The target is a TlpA family protein disulfide reductase from Alphaproteobacteria.

Target sequence: MIGCRKPRLWQAALLLCLAVAAGARAEPPKQLATGEMANFVFLKAPQPTPEVSFVDGENRPLGLERFRGKVLLINFWATWCAPCRKEMKELDDLQRQLGGAKFEVLAISADRQGPSVIDAFYDEVGIKHLAKYNDASMKTHRAFKSLGLPTTVLLDHQGQEIGRLVGPAIWNAKEALALVGHYVAAVP

Starting minibinder sequence: MSEYEDFDDFDDNENYTAEELRDLYLVFAEKFGLDKANKEFKENLGDETAEELKELVKEMIRVLKARQ

All structures and outcomes described here are model predictions, not experimental results.

The binder mutant L34N/F41E is a large predicted loss against the starting design. In the binder's central loop, L34 lies against target G148, L149, P150 and V166, while F41, in helix 3, covers target M138 and G148. The mutant cannot be placed reliably, probably because polar groups are costly to bury on these largely nonpolar surfaces.

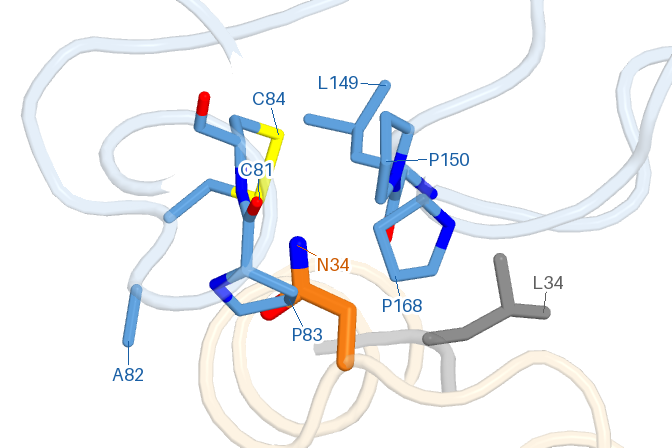
L34N overlaid on the earlier pose near target P83, L149 and P150, with the old side chain gray, the new one orange and target residues blue. The close-ups each come from a single predicted structure, whose polar contacts are dashed; the discussion ignores those that don't recur across predictions.

Y25T/A66P is expected to hurt badly, and its position on the target is uncertain. Y25, in helix 2, hydrogen-bonds to the backbone of target L147, a reach threonine probably lacks. A66 only grazes target V41, but proline could distort helix 4, where it sits.

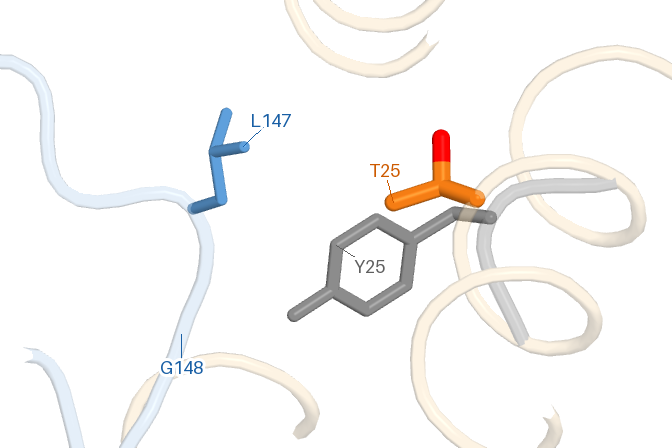
Y25T overlaid on the earlier pose, beside target L147 and G148.

D47E/E48Y gives a predicted gain. At the end of helix 3, D47 has no lasting contact, whereas the longer E47 brushes target R112 and R142. In the adjoining loop, Y48 trades the glutamate's salt bridge with R142 for packing against it, and binder E52 takes up the bridge. Offering arginine both a ring and a carboxylate may explain the gain. Binder L34 also picks up target L147, and F41 picks up target W80. Both replacements are carried forward.

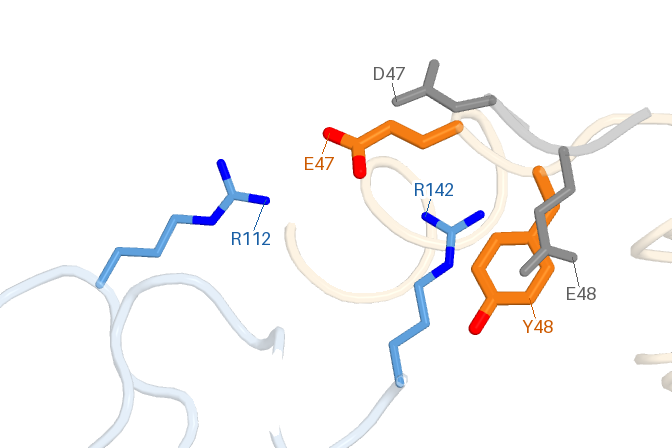
D47E and E48Y with target R112 and R142.

E52Q/M60V, in helix 4, brings a large predicted loss against this new best design. Glutamine lacks the charge that pairs E52 with target R142, and valine is shorter than the methionine resting on target L147. No dependable pose emerges, and either replacement could be responsible.

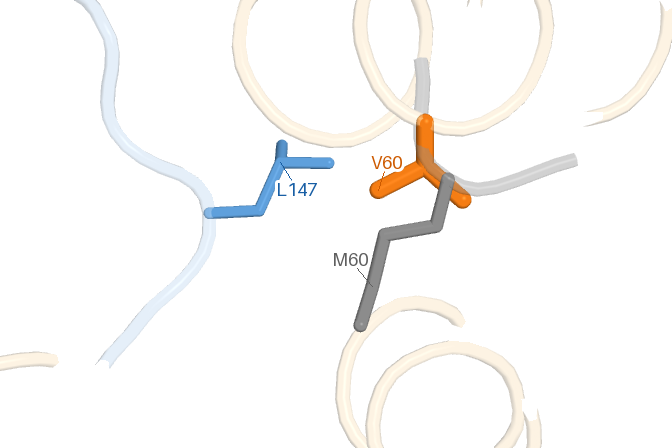
M60V beside target L147.

L34Y/D35W is expected to hurt severely. L34 fits against target L147 through P150 and V166, but tyrosine merely skims target P83. D35 packs against target C81 and P83 and shares a backbone hydrogen bond with target L149, whereas tryptophan lies on L147 and G148 instead. The rings seem too bulky for this loop's seat, and new contacts elsewhere do not compensate.

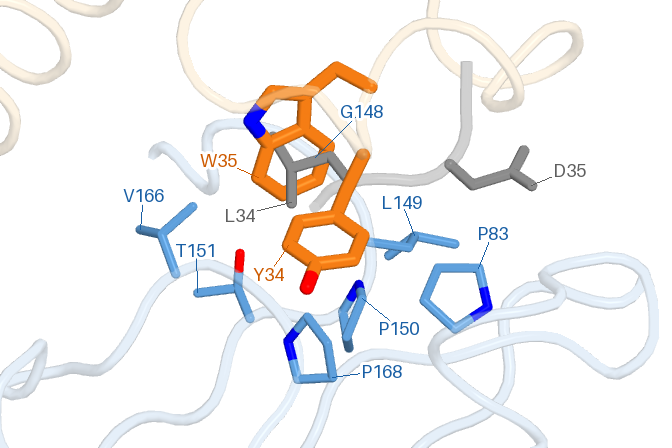
L34Y and D35W among target P83, G148, L149, P150 and V166.

For F41M/Y48Q, the result is a predicted loss. Methionine keeps the contact of F41 with target W80 but gives up G148, and glutamine no longer holds target R142. Flat rings may cover these surfaces better than flexible chains do.

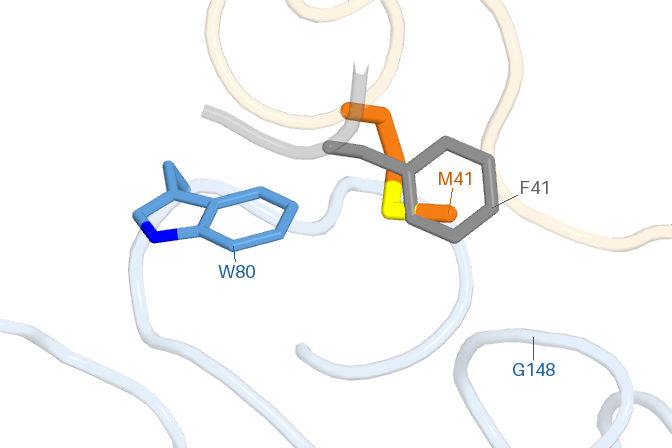
F41M with target W80 and G148.

A large predicted loss follows from L56V/V63S, which has no trustworthy pose. Both positions lie in helix 4, where L56 packs against target L147 and V63 lightly touches target V41 and L147. The smaller side chains may leave L147 poorly covered or loosen the binder's own core.

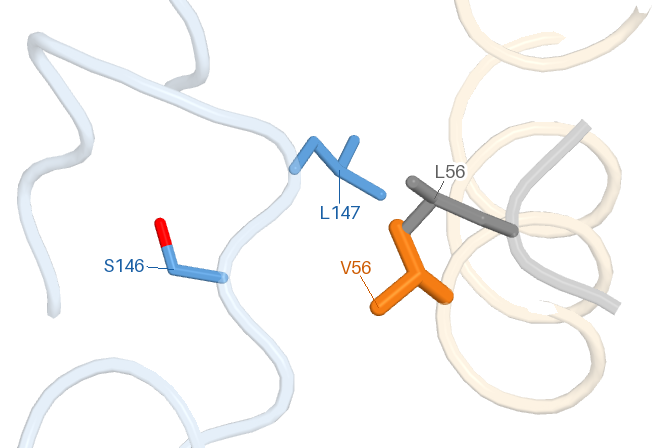
L56V near target S146 and L147.

L34M/F41K is also expected to hurt greatly, leaving the binding mode unresolved. Methionine stays nonpolar but lacks the branched shape that L34 presents to target L147 through P150 and V166. Lysine puts a charge where F41 meets target W80 and G148, which may be the harsher change.

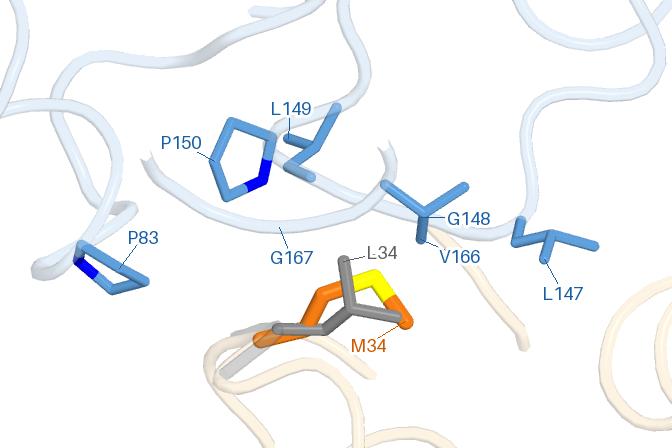
L34M amid target L147 through P150 and V166.

F32L/D35E is expected to help. In helix 2, leucine preserves the packing of F32 against target V166. E35 keeps the target C81 contact and the backbone bond to L149, trades P83 for W80, and hydrogen-bonds to the backbone of A82. Binder E40 gains a salt bridge with target R112, though F41 leaves G148. Glutamate's extra reach is a plausible cause, but its effect is not isolated. The pair joins the best design so far.

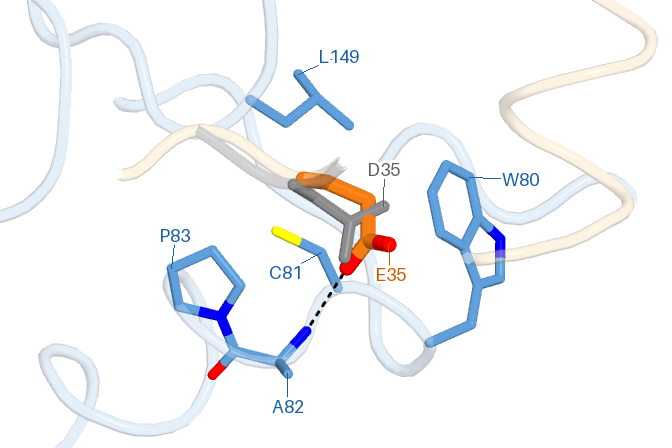
D35E with target W80, C81, A82, P83 and L149.

V27A/N44D makes essentially no predicted difference and is not kept. Position 27 makes no persistent target contact with either residue. In helix 3, D44 retains the asparagine's packing on target M138 and adds a hydrogen bond to target H141, while binder E47 pairs with target R142. These additions bring no net benefit.

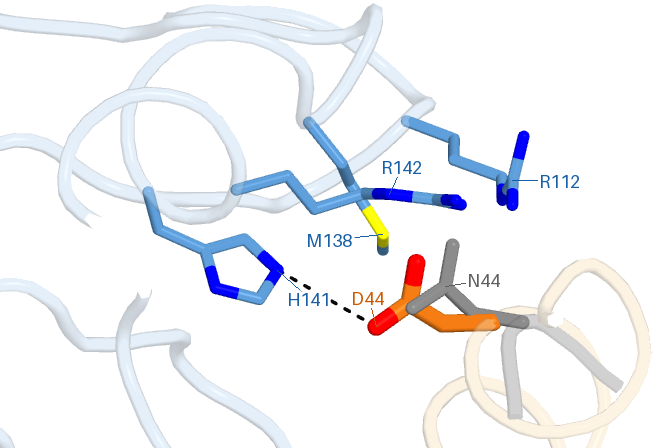
N44D with target R112, M138, H141 and R142.

K36V/N44D yields a predicted gain, and both replacements are retained. Loop position 36 has no stable target contact before or after, and position 44 still packs on target M138, so the contacts do not explain the result. Both replacements make the binder more negative, which might suit the target's nearby arginines. Comparison with V27A/N44D suggests that K36V contributes, unless V27A masks a benefit of N44D.

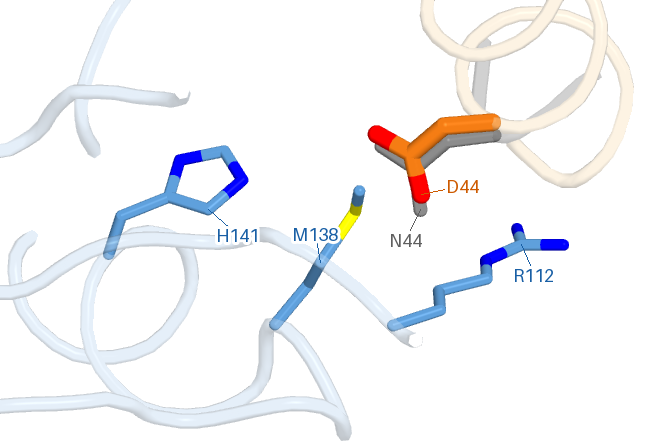
N44D beside target R112, M138 and H141.

E35L/E43V produces a large predicted loss against the updated design. Leucine still meets target W80, C81 and L149, but loses P83 and cannot make the side-chain hydrogen bond to the A82 backbone. In helix 3, position 43 exchanges a faint contact with target R112 for faint ones with W80, M138 and H141. Binder E40 also loses a hydrogen bond to target W80. Added nonpolar surface seems a poor substitute for these polar contacts.

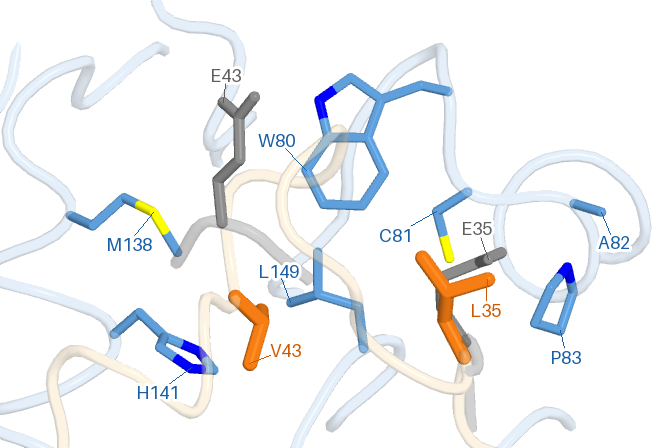
E35L and E43V with target W80, A82, P83, M138 and H141.

E35D/Y48T is expected to hurt considerably. Restoring aspartate keeps the bonds to target A82 and L149, but both position 35 and binder E40 lose touch with target W80. Threonine, like glutamine earlier, fails to hold target R142. Shortening both side chains appears to weaken separate parts of the interface at once.

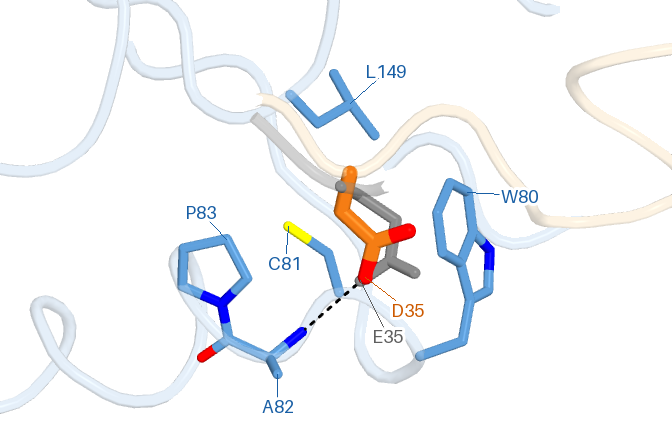
D35E reversed to aspartate (E35D), near target W80, C81, A82, P83 and L149.

With E43K/V63T the prediction hardly moves, and the best design so far stands. Old and new residues alike only brush the target, at R112 for position 43 and L147 for position 63, which may explain the tolerance. The salt bridge to target R142 passes from binder E52 to E47.

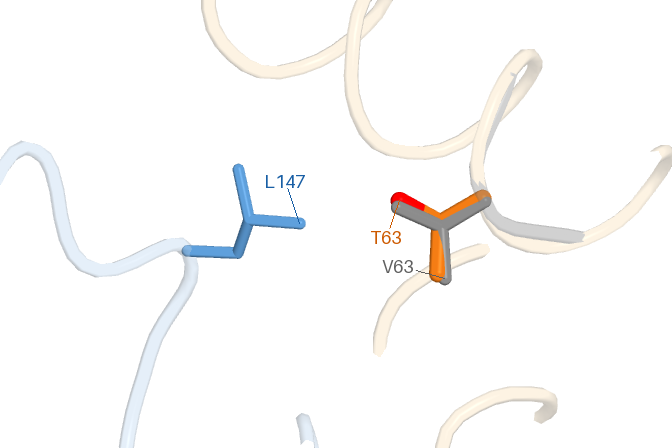
V63T beside target L147.

E35S/R67E amounts to a large predicted loss. Serine keeps target C81, P83 and the backbone bond to L149, but loses W80 and the bond to A82. Near the end of helix 4, E67 still rests against target N39 but cannot donate the arginine's hydrogen bond to the backbone of target V166. Both missing bonds probably matter.

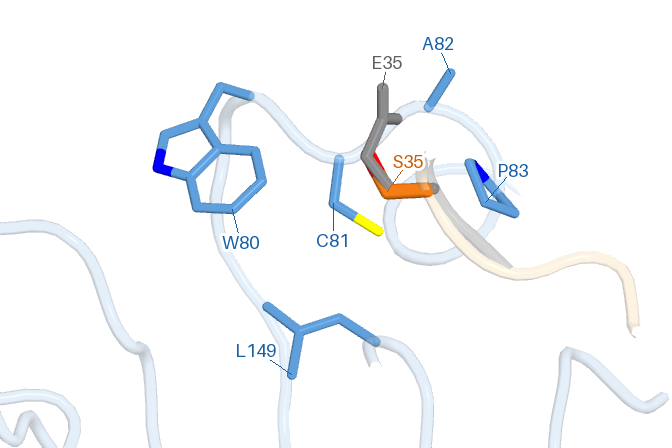
E35S with target W80, C81, A82, P83 and L149.

G33V/R67I is expected to hurt sharply, and no reliable complex is obtained. G33, in the central loop, passes close to target P83, P150, G167 and P168, where valine may crowd the surface or strain the turn. Isoleucine cannot supply the hydrogen bond from R67 to target V166.

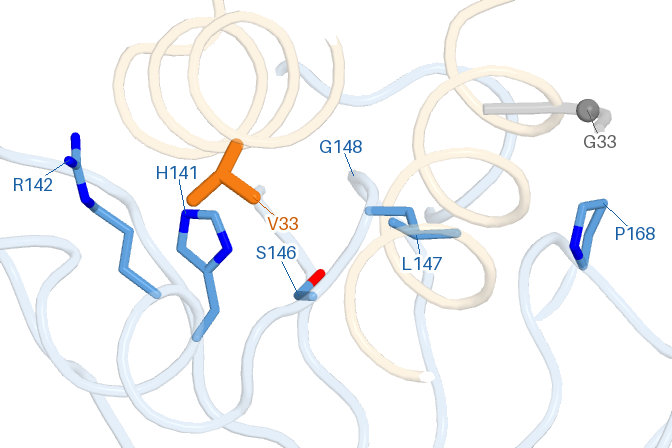
G33V overlaid on the earlier pose, with target L147, G148 and P168.

The best design overall is the one reached with K36V/N44D, which also carries D47E/E48Y and F32L/D35E. It is a large predicted gain over the start, and its interface is modelled with confidence.

Final sequence: MSEYEDFDDFDDNENYTAEELRDLYLVFAEKLGLEVANKEFKEDLGEYTAEELKELVKEMIRVLKARQ

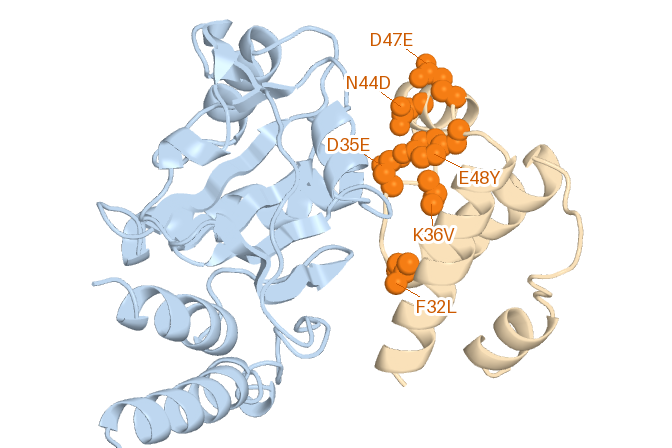
The final complex, with the target pale blue, the binder pale orange and side chains that differ from the start as orange spheres.

Because replacements come in pairs, preferences at single positions are inferences. The predictions favor a close nonpolar fit along target L147 through P150 and V166. Binder L34 lies at its center, with L32 on V166 and with Y25, L56, E59 and M60 around L147. Position 35 appears best served by glutamate, which reaches target W80 and accepts a hydrogen bond from the A82 backbone, while binder N38, E40 and the aromatic F41 also surround W80. The target's arginines favor acidic and aromatic partners: binder E47 for R112, and Y48 and E52 for R142. Binder D44 rests on target M138, and Y25 and R67 provide long hydrogen-bonding side chains for the target backbone at L147 and V166.

The predictions argue against charge at binder position 41, departures from leucine at 34, bulk at 33 or 35, shorter side chains at 25, 56 or 60, and losing the ring at 48 or the arginine at 67. Peripheral positions such as 27 and 43 appear more forgiving.